The starting design is a nanobody that lays CDR2, CDR3 and part of its framework against a helix and neighboring loop of its target, a bacterial (Bacillota) restriction endonuclease subunit S, or possibly one domain of it. All structures and binding effects here are computed, not measured.

Target sequence: MELKQLASIIQGNIPTRIEVSEGVSIETITMQELNYIANVSDDLPVEKHIVVQGDKLNTYSLTQNKDVVVGLSSGKAIVIDNKRANRLILSNLAIIRIKDTNLLDPYYLCWLINNNKAEIRKMQQGTTAVSIIPLSKLKSFDVTLVPIETQRTIGKIDELKRQRDRTTHSIEAKKADVLAQQLMIIYEKESKDGKKRV

Starting nanobody: QVQLQESGGGLVQAGGSLRLSCAASGNIYSNWLLGWYRQAPGKEREFVAGIRENSRWYADSVKGRFTISRDNAKNTVYLQMNSLKPEDTAVYYCAASENNDKDTYWGQGTQVTVSS

Numbering runs sequentially along each chain, without an antibody scheme. The binder's L33, Y37, F47 and W57 pack on a target patch formed by strand residue V24 and helix residues G54, D55, L57 and N58. The binder's R52, E53 and S55 hydrogen-bond to the target's loop residue N86, while its N100 and T104 bond to target N58.

## Round 1: N99Q

What does N99Q, a slightly longer amide in CDR3, do? It is predicted to be strongly beneficial and becomes the best design so far. Asparagine only grazes target N58, L62, Q64 and R97, whereas glutamine packs on Q64. The extra reach probably helps, even though binder S97 stops packing on target N58.

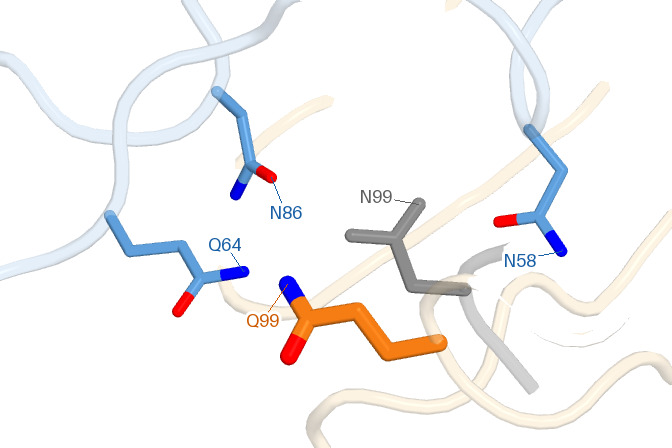
N99Q near target N58, Q64 and N86, with the old binder laid onto the new pose; old side chains are gray, new ones orange and target residues blue. Here and below, any dashes link polar atoms that lie close in one sampled model; some don't hold up in repeat predictions, and the text doesn't count them.

## Round 2: W57H

How does the smaller ring of W57H fare in CDR2? It ranks far lower. Tryptophan covers target V24, I26, L57 and N86, but histidine yields no reliable pose. A small polar ring is likely a poor cover for this mostly hydrophobic patch.

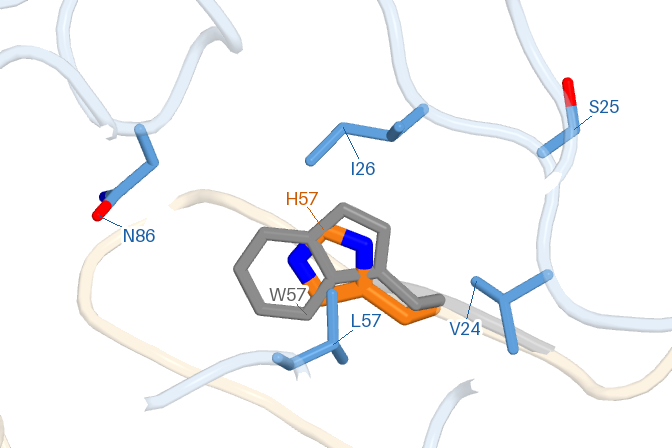
W57H laid onto the earlier pose, near target V24, I26, L57 and N86.

## Round 3: R52T+S97Y+Q99P

What if CDR2 and CDR3 change together, in R52T+S97Y+Q99P? The calculation strongly disfavors the combination. Beforehand, R52 bonds to target N58 and N86, S97 brushes N58, and Q99 packs on Q64. Afterward the binder cannot be placed with confidence, and no single mutation can be blamed.

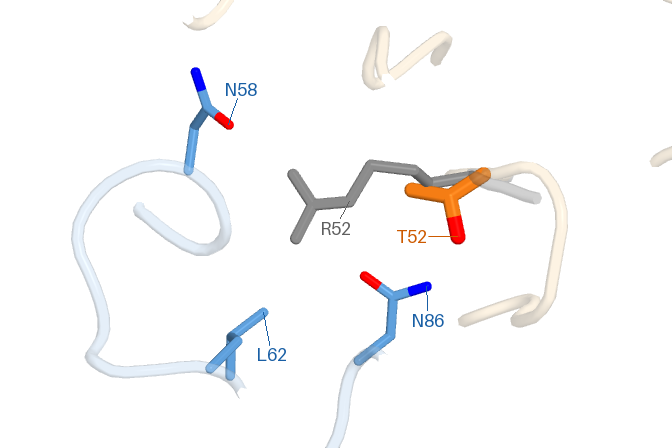
R52T laid onto the earlier pose, near target N58, L62 and N86.

## Round 4: E53Y

What comes of E53Y, an aromatic ring for an acid in CDR2? It is predicted to be highly deleterious. Glutamate hydrogen-bonds to target N86, while the tyrosine variant has no trustworthy pose. A bulky, rigid ring may be unable to offer the same bond.

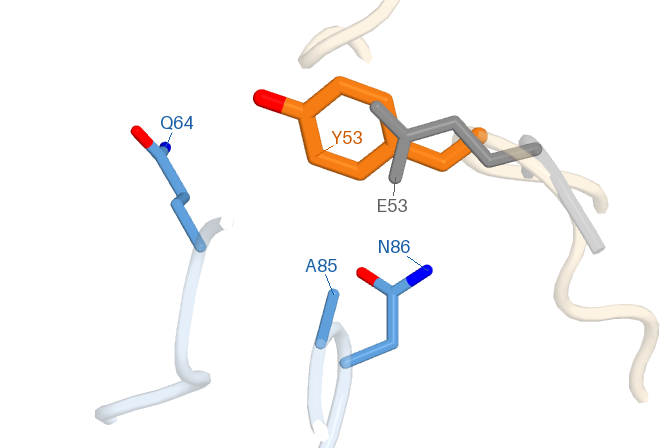
E53Y near target Q64, A85 and N86.

## Round 5: E98Y

How does the same swap play out in CDR3, as E98Y? The variant ranks far lower. E98 bonds to target N58 through its backbone, but Y98 makes no lasting contact, and binder W57 slips off target I26. Some packing appears elsewhere, yet the loss of a backbone bond suggests that the loop has shifted unfavorably.

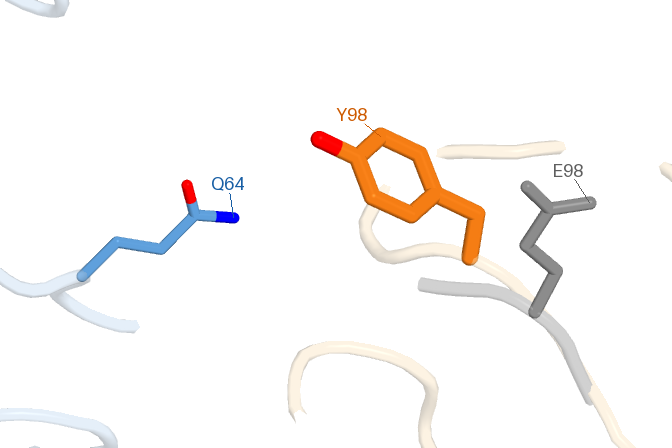
E98Y near target Q64.

## Round 6: W57L

What about W57L, which puts an aliphatic side chain in CDR2? The calculation disfavors it heavily. Tryptophan's spread over target V24, I26, L57 and N86 gives way to an uncertain pose. Since histidine also fares poorly, neither a ring nor hydrophobicity alone seems enough; the breadth of the indole probably matters.

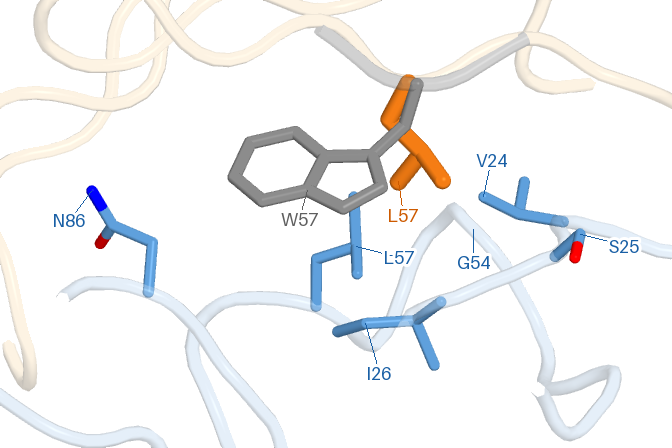
W57L laid onto the earlier pose, near target V24, I26, L57 and N86.

## Round 7: E53S

Where does E53S, a short hydroxyl in CDR2, land? It ranks lower, though less severely than tyrosine. Serine scarcely reaches target N86, to which glutamate bonds, so it is probably too short.

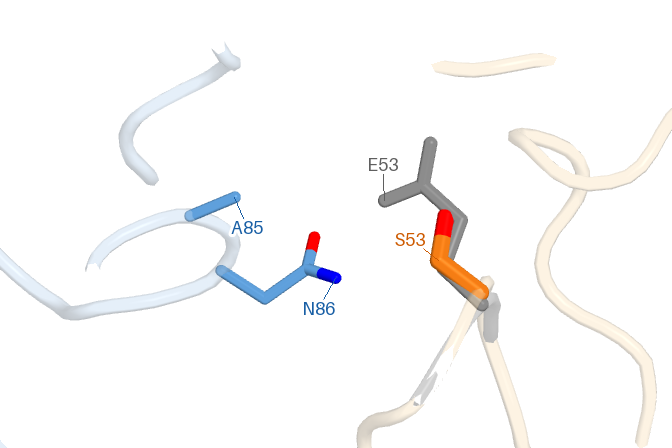
E53S near target A85 and N86.

## Round 8: R52N

What follows when R52N shortens and neutralizes a CDR2 side chain? A large deleterious effect is predicted. Arginine bonds to both target N58 and N86, whereas asparagine leaves the pose unresolved. Lost reach, lost charge or both could be responsible.

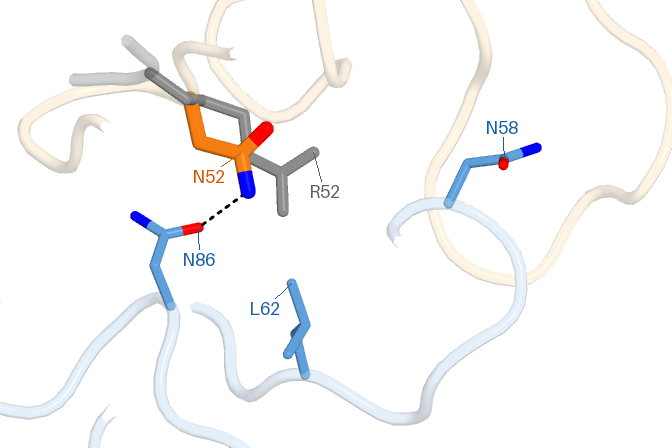
R52N near target N58, L62 and N86.

## Round 9: T104K

What does a lysine late in CDR3, T104K, bring? It is favored, and the best design so far now carries N99Q+T104K. Threonine has no steady contact by this stage, but lysine bonds to target N58 and the backbone of D55. Binder S97 and N100 also regain contacts with target N58. A long, positive donor plausibly suits this helix, with its acidic aspartate.

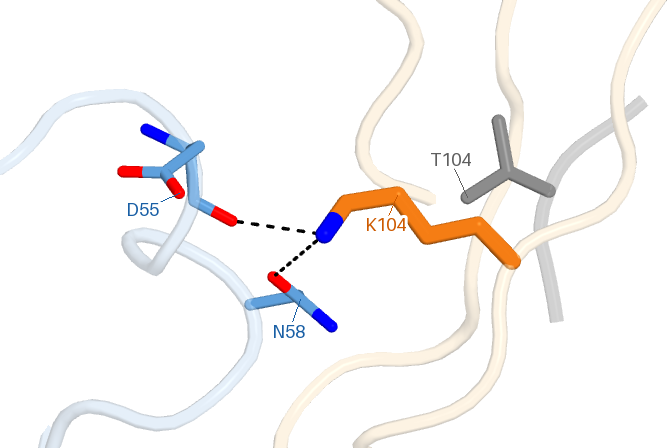
T104K near target D55 and N58.

## Round 10: S55T

Does an added methyl in CDR2, S55T, matter? It is predicted to be neutral and is not kept. Threonine bonds to and packs on target N86 just as serine does, and binder W57 picks up target L62 without evident benefit.

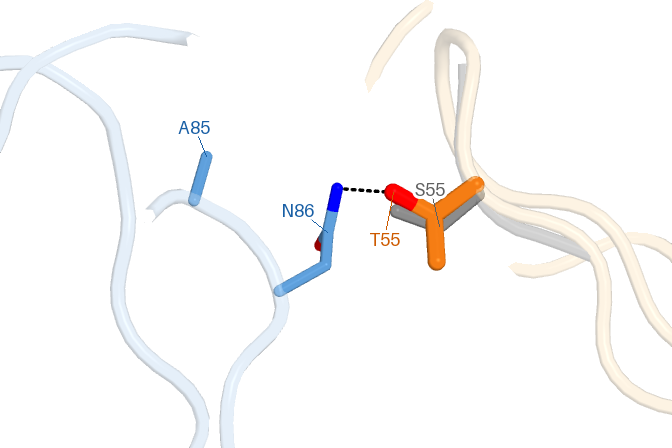
S55T near target A85 and N86.

## Round 11: E53N+W57I+N100S

How does E53N+W57I+N100S, spread over CDR2 and CDR3, compare? It ranks far lower. The original residues bond to target N86, cover the V24 patch and pair backbones with N58, respectively; the variant finds no dependable pose. Losing tryptophan could suffice, judging from earlier rounds, but these effects are not separated.

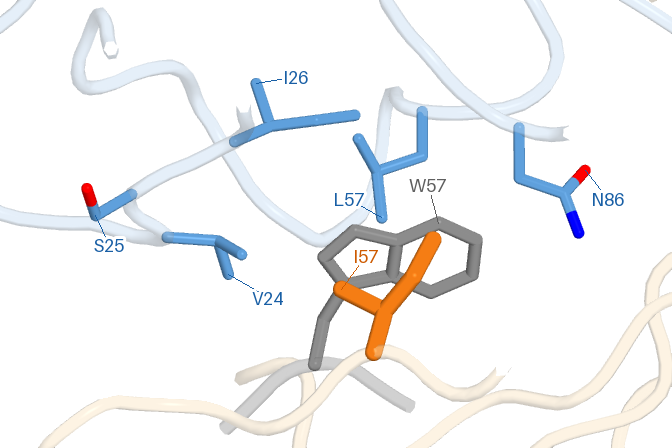
W57I near target V24, I26, L57 and N86.

## Round 12: R52W+Y58F+D101S

What is the result of R52W+Y58F+D101S, in the same loops? It is strongly disfavored. W52 spreads over target L62, T63, Q64 and N86, but arginine's side-chain bond to N86 disappears, as does that of binder E53. F58 skims target V24 as tyrosine does, and S101 retains backbone bonding to target N58. The lost polar contacts are plausible suspects, though the mutations arrive together.

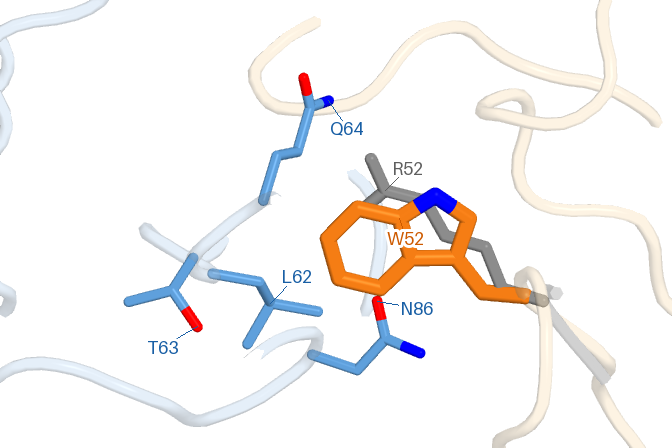
R52W near target L62, T63, Q64 and N86.

## Round 13: L33W+Y58A+N100D

What happens when L33W+Y58A+N100D alters every CDR? The set is predicted to be very deleterious. W33 packs on target L57 and N58 like leucine, and A58 remains marginal. D100 trades a backbone bond with target N58 for a salt bridge with target R97, while binder F47 leaves target L57. With gains and losses mixed, the contacts do not explain so large a drop.

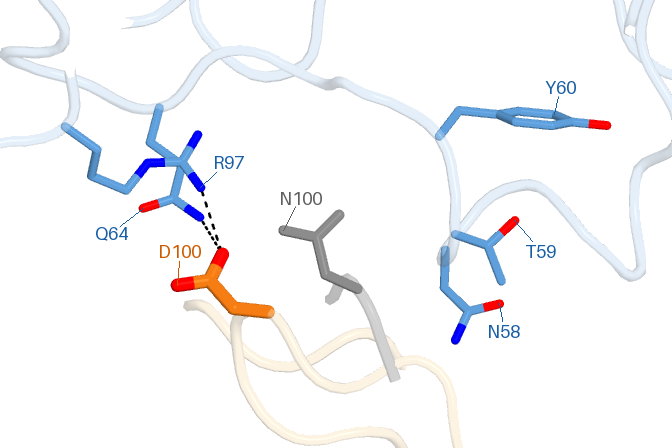
N100D near target N58, T59, Y60, Q64 and R97.

## Round 14: W32F+R52K+S55T

How does W32F+R52K+S55T, a conservative set in CDR1 and CDR2, perform? It ranks higher, and all three mutations join the best design so far. K52 keeps arginine's bonds to target N86 and adds one to N58. F32 grazes target N58 where tryptophan has no steady contact, and T55 packs on N86 without serine's bond. The backbones of binder N31 and S97 now bond to target N58, while that of D101 lets go. Closer engagement of N58 may explain the gain, but no one mutation can claim it.

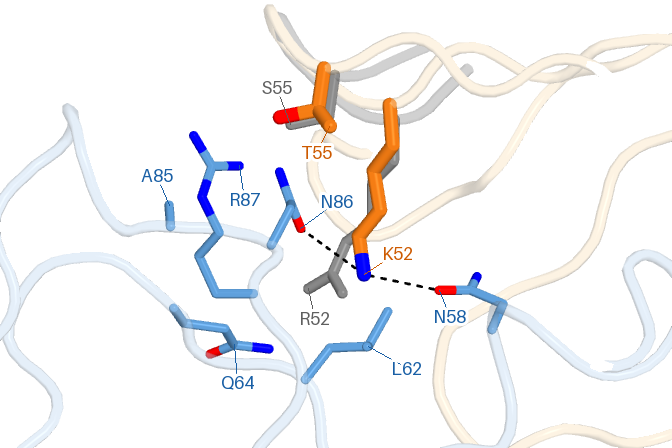
R52K and S55T near target N58, L62, Q64 and N86.

## Round 15: K104N

What does K104N, a shorter, neutral residue in CDR3, change? The calculation disfavors it. Lysine's bond to the backbone of target D55 vanishes with nothing in its place, and binder N31, K52 and Q99 lose contacts with target N58. Like threonine, asparagine may lack the length or charge to hold the helix.

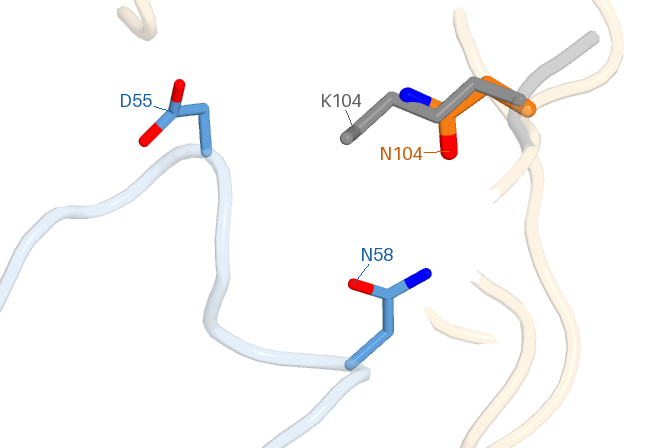
K104N near target D55 and N58.

## Round 16: E53Q

What if E53Q removes a CDR2 charge but preserves the shape? It ranks about level, so glutamate stays. Glutamine makes the same hydrogen bond to target N86. Taken with serine and tyrosine, this suggests that reach and bonding geometry count for more than charge.

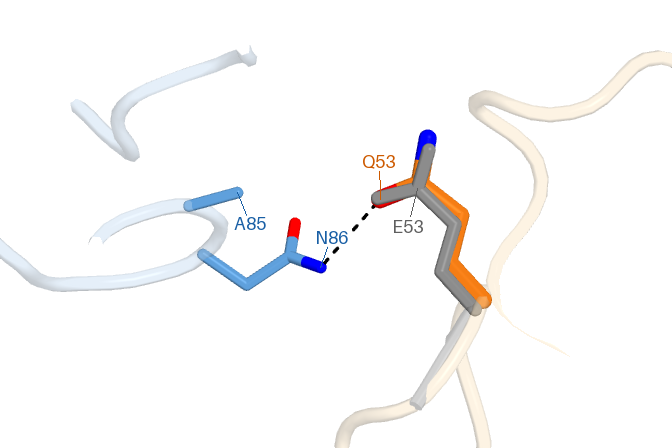
E53Q near target A85 and N86.

## Round 17: L33S+Y58N+D101R

How does L33S+Y58N+D101R, with a polar residue for each CDR, turn out? It is predicted to be deleterious. S33 gives up leucine's packing on target L57 and N58, and the binder's position 58 stays peripheral. R101, previously an aspartate brushing target T59, gains a backbone bond to target N58, but binder N31, K52 and S97 lose their bonds to that residue. Lost hydrophobic packing may contribute, though it is not tested alone.

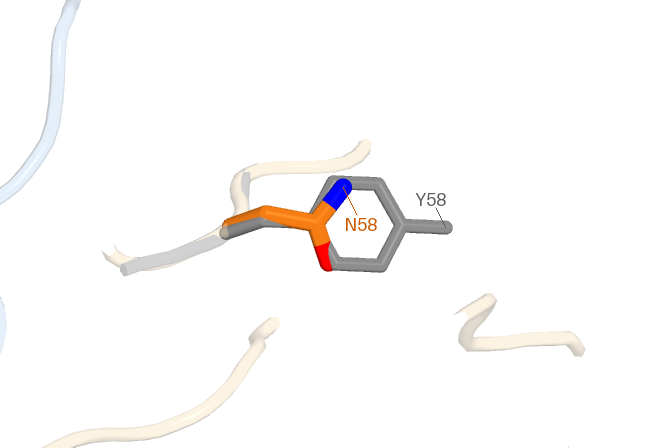
Y58N, with no target residue close enough to draw.

## Round 18: K52W

What does tryptophan do by itself in CDR2, as K52W? It ranks far lower. It packs on target L62, Q64 and N86 and keeps the backbone bond to N86, but lysine's side-chain bonds to N58 and N86 are gone, along with the bond from binder E53. As round 12 suggests, extra packing here seems a poor trade for hydrogen bonds.

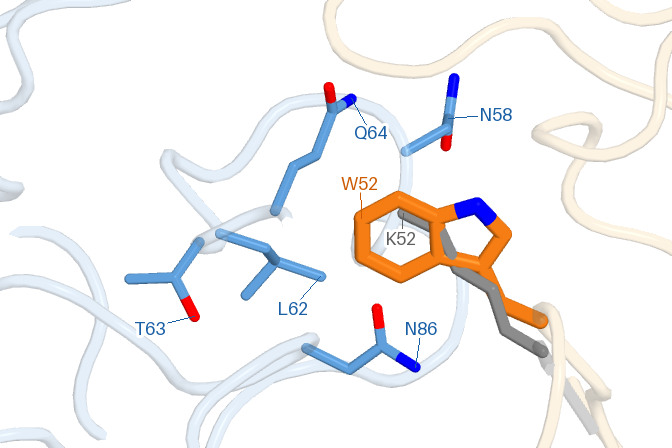
K52W near target N58, L62, Q64 and N86.

## What this target wants

The overall best design carries W32F+R52K+S55T+N99Q+T104K. It ranks far higher than the start, and its interface is predicted with confidence.

Final nanobody: QVQLQESGGGLVQAGGSLRLSCAASGNIYSNFLLGWYRQAPGKEREFVAGIKENTRWYADSVKGRFTISRDNAKNTVYLQMNSLKPEDTAVYYCAASEQNDKDKYWGQGTQVTVSS

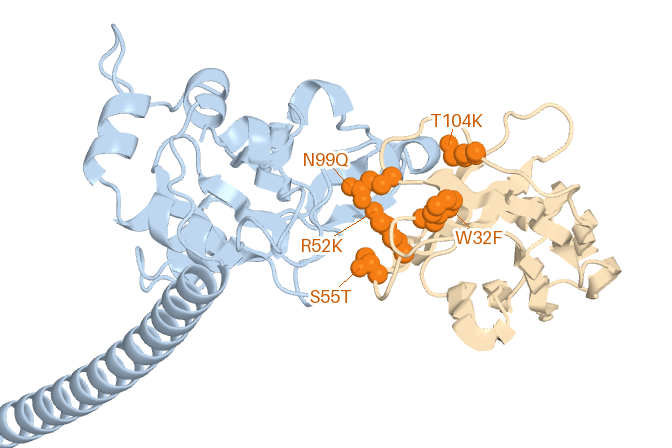
The final complex, with the target pale blue, the binder pale orange and the mutated side chains as orange spheres.

The predictions favor a broad hydrophobic contact flanked by hydrogen bonds. Binder W57 covers target V24, I26 and L57, with L33, Y37 and F47 packing along the helix. At the target's N86 loop, they favor lysine or arginine at binder position 52, glutamate or glutamine at 53, and serine or threonine at 55. In CDR3 they favor glutamine at 99 to reach target Q64 and lysine at 104 to reach target D55, with the binder backbone bonding to target N58.

They disfavor shrinking binder W57, shortening the side chains at 52, 53 or 104, and placing tryptophan at 52 or tyrosine at 53 or 98, where added bulk comes at the cost of modelled hydrogen bonds or of a confident pose.